Student: What surface does this nanobody cover on its target, a DUF3558 domain-containing protein from Mycobacterium?

The target sequence is: MATGKDPQQADCTWQNTATEESVSLTISNPGTALNNKLPAPSFPDTSRPGPDGMRYLGGGEVEFAAGNRVNTVQVAVLRLSPDDANAAAVKLAREIAPQVPR

The starting nanobody is: DVQLVESGGGLVQAGGSLRLSCAASGFTYIIYRDYWGRQAPGKGREWVSGISSGDGRTAYASSVKGRFTISRDNAKNTLYLQMNNLKPEDTALYYCARKPPGYSSSPDDEGMHWGQGTQVTVSS

Predicted complex (target, then binder):
């Protein structure tokens, strides 16, 4: 799990430098998603609803609540279609969510 | 080092059009959420429009919908705002902003990079 900034968020990036493909994860501070629910989006909202209460932020990035925190994961793989990148991000978010500390 | 540089502002009569540009450089990720905001003299900042670079979804303030169009040229790493049918109340400093991935969906603070702005003045 990535080390984070005190007390705002933790982030981690896994990058393949030969292909420039990456996966990024951000875990925000505790209490940013009360009752494990994402806060309502604010204008300008270019997001759309995803599964499990997640939001698609575009281009393989999803926002999800876990550990009473707002978290994001991005799959940045240019060879994937937008739908496939989004699906990969959802899969990763589901795998990561039970591990997010409260 | 990252940079956002706006251009295309100026003085225009009501009913006229302007196209603003925002050239981005130095960013290492290819997918961003980009925004135009504005601030009129003596007023708070307000967001005007946003676009997701990954899938091109857009949002507009109700005051500009149908008159303004946000767009992006990914090859030139440049964000645009086409402003048609301009009104005196559109007079403001217009600035672009870019939020890299890994930050919340809110456009309000952490991780946001800002341009310095370009003045648009609409005379009656």
């Amino acid at each position: 799990m990535a080390t984070g900034k005190d007390p705002q968020q933790a982030d981690c990036t896994w990058q393949n430098t030969a292909t420039e493909e990456s996966v990024s994860l951000t875990i925000s501070n505790p209490g940013t998603a009360l009752n494990n629910k994402l806060p309502a989006p604010s204008f300008p909202d270019t997001s759309r609803p995803g599964p499990d209460g997640m939001r698609y932020l575009g281009g393989g990035e999803v926002e999800f609540a876990a550990g009473n925190r707002v978290n994001t994961v991005q799959v940045a793989v240019l060879r994937l279609s937008p739908d496939d990148a989004n699906a990969a991000a959802v899969k990763l978010a589901r795998e990561i969510a039970p591990q997010v500390p409260r | 080092d990252v940079q956002l540089v706006e251009s295309g502002g100026g003085l225009v009569q009501a009913g006229g059009s302007l196209r603003l540009s925002c050239a981005a450089s130095g960013f290492t990720y290819i997918i961003y959420r980009d925004y135009w905001g504005r601030q009129a003299p003596g007023k708070g900042r307000e967001w005007v429009s946003g676009i997701s670079s990954g899938d091109g979804r857009t949002a507009y303030a109700s005051s500009v919908k149908g008159r303004f169009t946000i767009s992006r040229d990914n090859a030139k790493n440049t964000l645009y705002l086409q402003m048609n049918n301009l009104k005196p109340e559109d007079t403001a400093l217009y600035y672009c902003a870019r939020k890299p991935p890994g930050y919340s969906s809110s456009p309000d603070d952490e991780g946001m990079h800002w341009g310095q702005g370009t003045q648009v003045t609409v005379s009656s």

Tutor: It covers several strands and neighbouring loops, including the target's Phe43 and Pro44. Numbering runs sequentially along each chain, without an antibody scheme. All structures and binding outcomes here are computed, and none is measured.

Student: In CDR2, binder Gly54 grazes target Gly59. Is p.Gly54Ser tolerated without loss of predicted affinity?

Tutor: No, predicted affinity drops, so the start remains our reference, the best design so far. No reliable pose emerges; perhaps this turn needs glycine's flexibility.

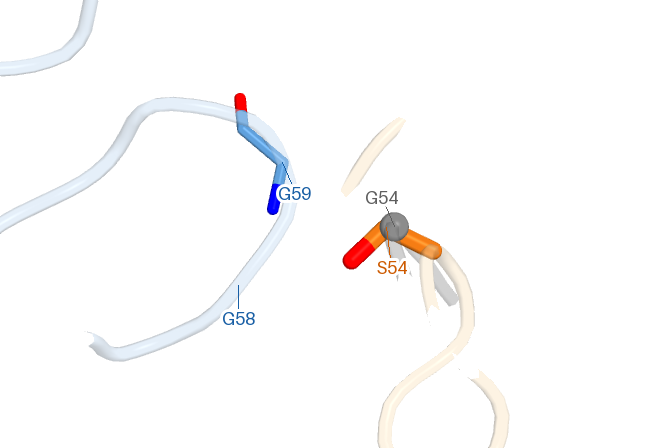
The p.Gly54Ser site, with the old residue gray, the new one orange, and target Gly58 and Gly59 blue. Only one of the repeated predictions is pictured each time, with dashes for its possible hydrogen bonds; a bond that most other predictions lack is treated as absent in the text.

Student: Binder Ser52 hydrogen-bonds to the backbone of target Leu57. Suppose someone swaps in p.Ser52Asn. Is that an upgrade?

Tutor: No, more of a wash in the predictions, and the reference stays. Asparagine keeps that bond and adds packing against target Gly58, apparently for little benefit.

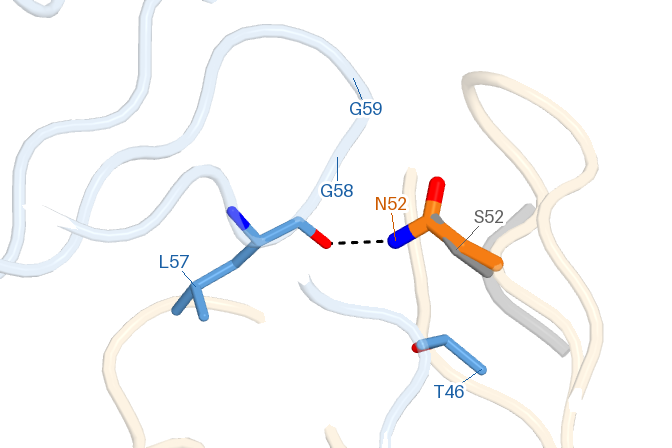
Mutation p.Ser52Asn beside target Leu57 and Gly58.

Student: Binder Ser105, in CDR3, hydrogen-bonds to target Glu63 through backbone and side chain. Consider p.Gly54Tyr + p.Ser105Tyr, which also replaces the glycine beside target Gly59. Does it raise, lower, or preserve binding?

Tutor: It lowers predicted binding, leaving no dependable pose. Either bulky ring could be responsible.

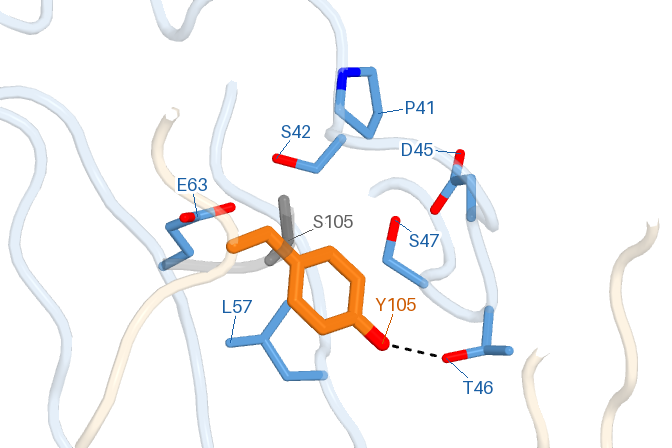
Mutation p.Ser105Tyr with target Ser42, Asp45 and Glu63.

Student: Binder Ser106 only brushes target Ser42. Is p.Ser106His tolerated?

Tutor: Yes, and predicted affinity even improves, making this the reference. Histidine rests against target Ser42 and hydrogen-bonds to it and to the backbone of target Ala40, so its longer reach probably helps. Binder Arg57 also loses a close like-charge approach to target Arg48.

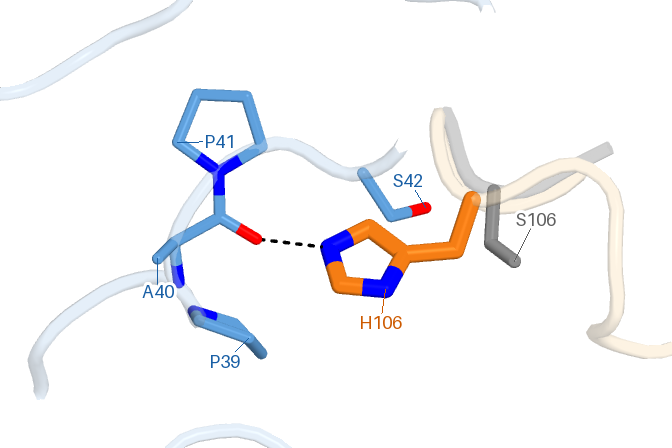
Mutation p.Ser106His beside target Ala40 and Ser42.

Student: Binder Ser52 bonds to target Leu57, and binder Tyr103 leans on target Lys5. Would p.Ser52Gly + p.Tyr103Ile be an upgrade?

Tutor: No, a predicted downgrade. Both new residues make only glancing contact, and binder His106 loses its bond to target Ala40. New hydrogen bonds to target Glu61 and Thr72 apparently cannot compensate, though neither mutation can be blamed alone.

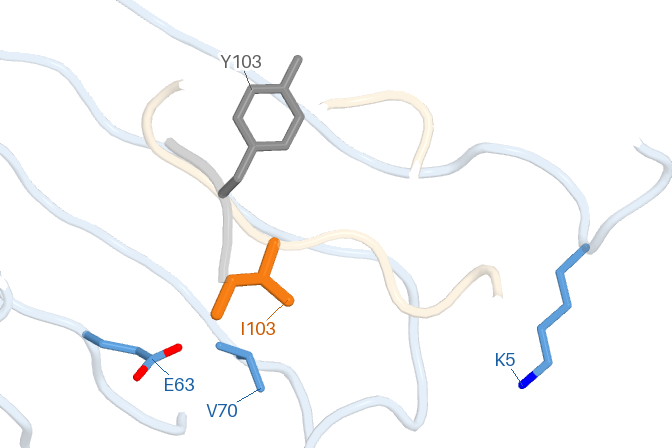
Mutation p.Tyr103Ile with target Lys5, Glu63 and Val70.

Student: In CDR2, binder Arg57 hydrogen-bonds to the target backbone at Thr46 and Ser47 and lies against target Arg48. What does p.Arg57Glu do to binding?

Tutor: It raises predicted binding and joins His106 in the reference. Binder Glu57 and Asp55 both form salt bridges with target Arg48. Replacing a positive charge beside that arginine plausibly outweighs losing the backbone bonds and the bond from binder His106 to target Ser42.

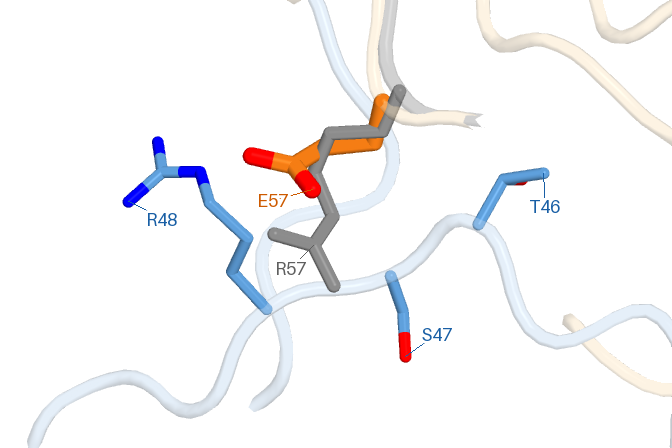
Mutation p.Arg57Glu with target Thr46, Ser47 and Arg48.

Student: Besides that bridge, binder Asp55 contacts target Gly58 and bonds to the backbone of target Gly59. Binder Gly50 skims target Pro44 and Thr46. Is p.Gly50Gln + p.Asp55Gly tolerated?

Tutor: No, predicted affinity falls sharply, with no convincing pose. Glutamine may crowd the interface, or the aspartate's contacts may be missed; this round cannot separate them.

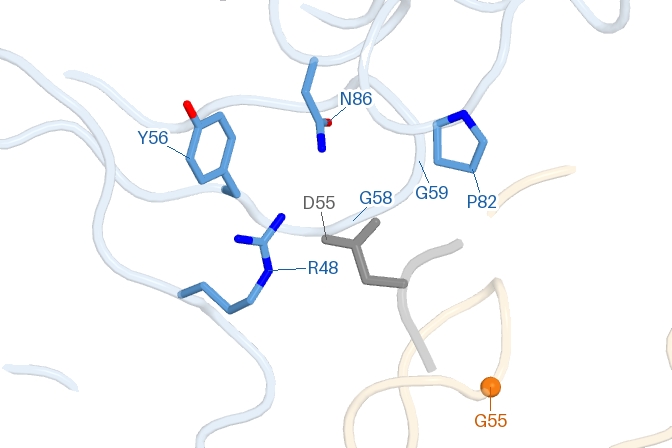
Mutation p.Asp55Gly laid onto the reference pose, near target Arg48, Gly59 and Asn86.

Student: Binder Arg33, in CDR1, lightly touches target Thr46, Leu57 and Glu61, while binder Pro107 sits against target Phe43 and Pro44. Suppose someone swaps in p.Arg33Gly + p.Pro107Trp. An upgrade?

Tutor: No, a large predicted downgrade, without a trustworthy pose. Glycine might loosen CDR1, or tryptophan might be too large for proline's place.

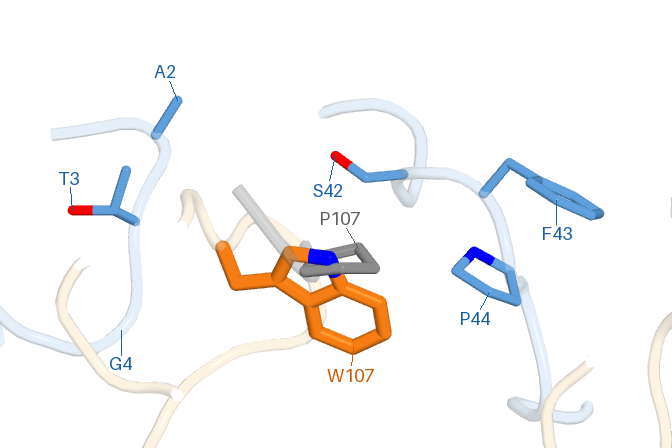
Mutation p.Pro107Trp with target Ser42, Phe43 and Pro44.

Student: Consider p.Arg33Ile alone, at that same lightly touching arginine. Does binding rise, fall, or hold?

Tutor: Predicted binding falls steeply, and the pose becomes uncertain. Arginine's sparse contacts do not explain this; it may support the binder's own loops.

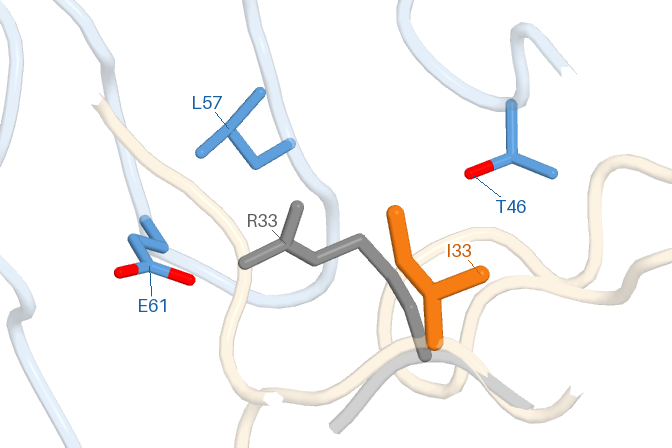
Mutation p.Arg33Ile laid onto the reference pose, near target Thr46, Leu57 and Glu61.

Student: Binder Tyr35, also in CDR1, presses against target Pro44. Is p.Tyr35Trp tolerated?

Tutor: No, much of the predicted affinity is lost, and no clear pose remains. Aromatic rings often suit proline, but the larger indole probably does not fit here.

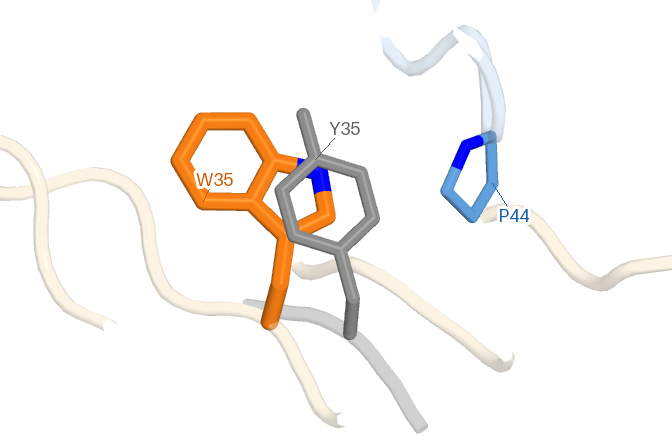
Mutation p.Tyr35Trp beside target Pro44.

Student: Binder Ser105 bonds to target Glu63, and binder His106 contacts target Ala40, Pro41 and Ser42. Would p.Ser105His + p.His106Glu be an upgrade?

Tutor: No, a major downgrade in modelled binding. His105 keeps the backbone bond to target Glu63 and gains one to target Asp45, but serine's side-chain bond disappears. Glu106 bonds only to target Ser42, and binder Pro107 leaves target Phe43. Together, the mutations seem to disturb how CDR3 sits.

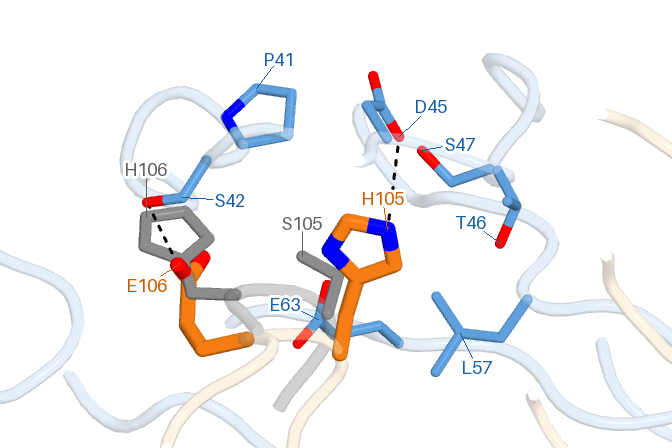
Mutations p.Ser105His + p.His106Glu with target Ser42, Asp45 and Glu63.

Student: In the current reference, binder Tyr103 just grazes target Leu57, Glu61 and Thr72. Does p.Tyr103Thr raise, lower, or preserve binding?

Tutor: It greatly lowers predicted binding, with no reliable pose. Such faint contacts offer no explanation, though the ring may brace CDR3.

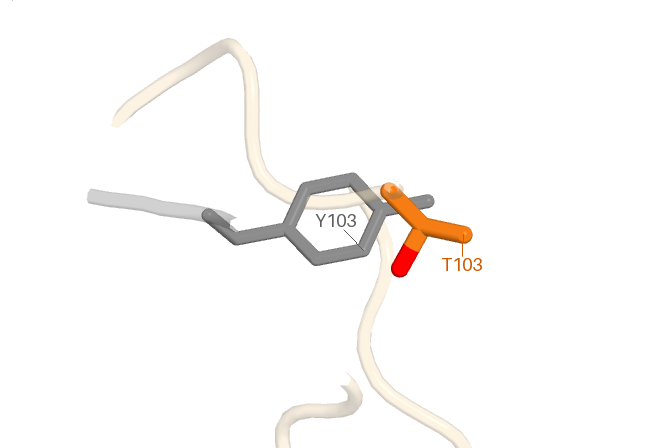
Mutation p.Tyr103Thr laid onto the reference pose, with no target residue close enough to draw.

Student: Binder Ala59, in CDR2, nestles against target Pro44. Is p.Ala59Phe tolerated?

Tutor: No, computed affinity drops heavily, and the binder has no assured placement. A space suited to a methyl group likely cannot hold a ring.

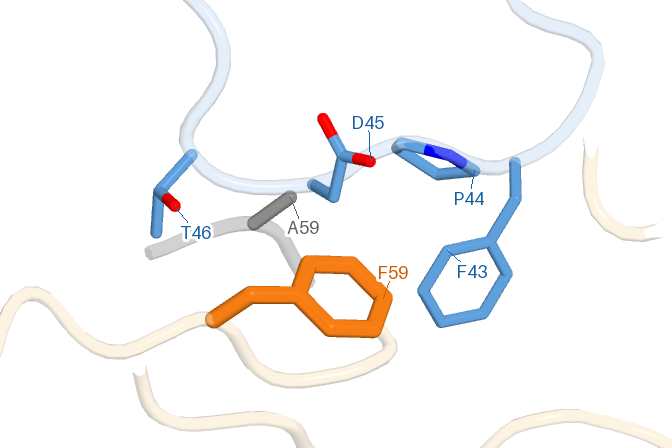
Mutation p.Ala59Phe with target Phe43, Pro44 and Asp45.

Student: The backbone of binder Gly102 hydrogen-bonds to target Glu61. Suppose someone swaps in p.Gly102Lys. Is that an upgrade?

Tutor: No, a severe predicted downgrade, lacking a credible pose. Despite the nearby negative charge, this CDR3 position may have no room for a side chain.

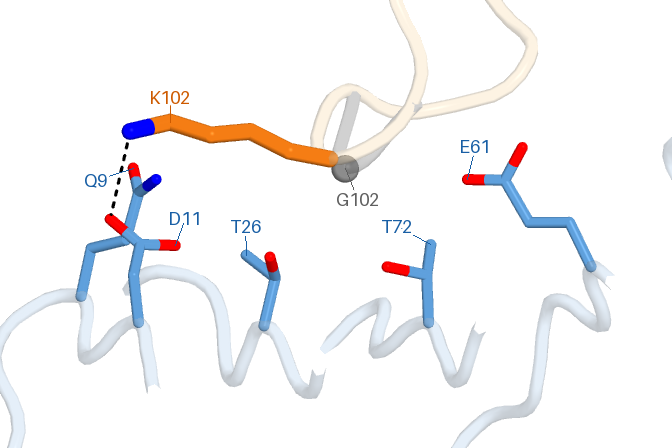
Mutation p.Gly102Lys with target Thr26, Glu61 and Thr72.

Student: Consider p.Tyr35Asn + p.Gly102Arg, replacing the ring on target Pro44 and the glycine bonded to target Glu61. Which way does binding go?

Tutor: Far down in the predictions, again without a settled pose. Lost ring packing and a crowded CDR3 are both plausible causes.

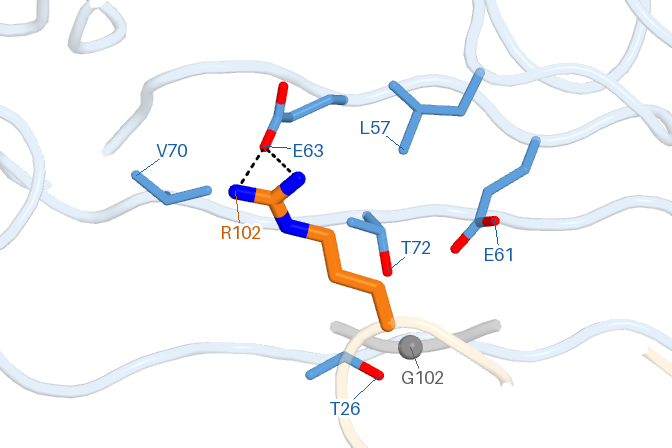
Mutation p.Gly102Arg with target Glu61, Glu63 and Thr72.

Student: Binder Glu57 touches target Thr46 and forms a salt bridge with target Arg48, while binder Pro107 rests on target Phe43 and Pro44. Is p.Glu57Tyr + p.Pro107Ser tolerated?

Tutor: Yes, and predicted affinity even improves, so both enter the reference. Tyr57 lies against target Arg48, Ser107 merely brushes target Ser42, and both salt bridges to that arginine vanish. Elsewhere, binder Ile31 gains packing with target Ala76, binder Ser53 a backbone bond with target Gly59, and binder Asp55 a hydrogen bond to target Asn86. The loops may settle more favorably, but neither mutation earns the credit alone.

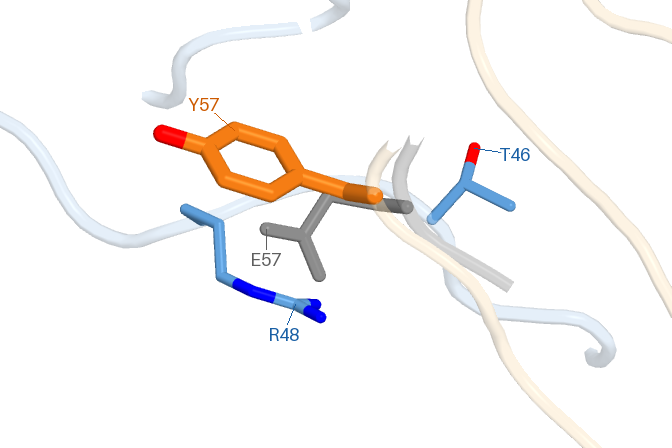
Mutation p.Glu57Tyr beside target Thr46 and Arg48.

Student: Which design is best overall?

Tutor: The one carrying p.Arg57Tyr + p.Ser106His + p.Pro107Ser. It is predicted to bind far better than the start, with a confidently modelled interface.

Its sequence is: DVQLVESGGGLVQAGGSLRLSCAASGFTYIIYRDYWGRQAPGKGREWVSGISSGDGYTAYASSVKGRFTISRDNAKNTLYLQMNNLKPEDTALYYCARKPPGYSSHSDDEGMHWGQGTQVTVSS

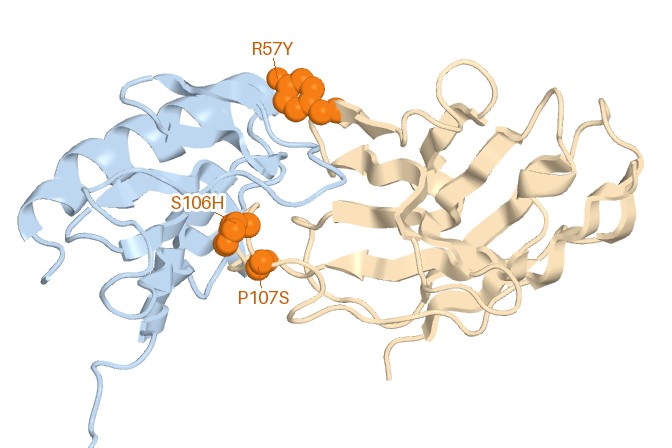
The final complex, with the target pale blue, the binder pale orange, and side chains that differ from the start as orange spheres.

Student: What does this target want from a binder?

Tutor: The predictions favor a snug fit around target Phe43 and Pro44, supplied by the binder's aromatic Tyr35 and Trp47 and small Ala59 and Ala61. Nonpolar binder Ile30, Ile31 and Pro101 cover the patch around target Gln74 and Ala76, though no round varies them.

In CDR3, they favor glycine at 102 for the backbone bond to target Glu61, a small hydroxyl at 105 for target Glu63 and Arg55, and histidine at 106 to reach target Ala40. In CDR2, Ser53 and Asp55 hold the backbone of target Gly59. Facing target Arg48, binder position 57 fares better with glutamate than arginine, and better still with tyrosine when serine occupies 107.

They disfavor added bulk at binder positions 35, 54, 59 and 102, and warn against replacing binder Arg33 or Tyr103, however little those residues touch the target.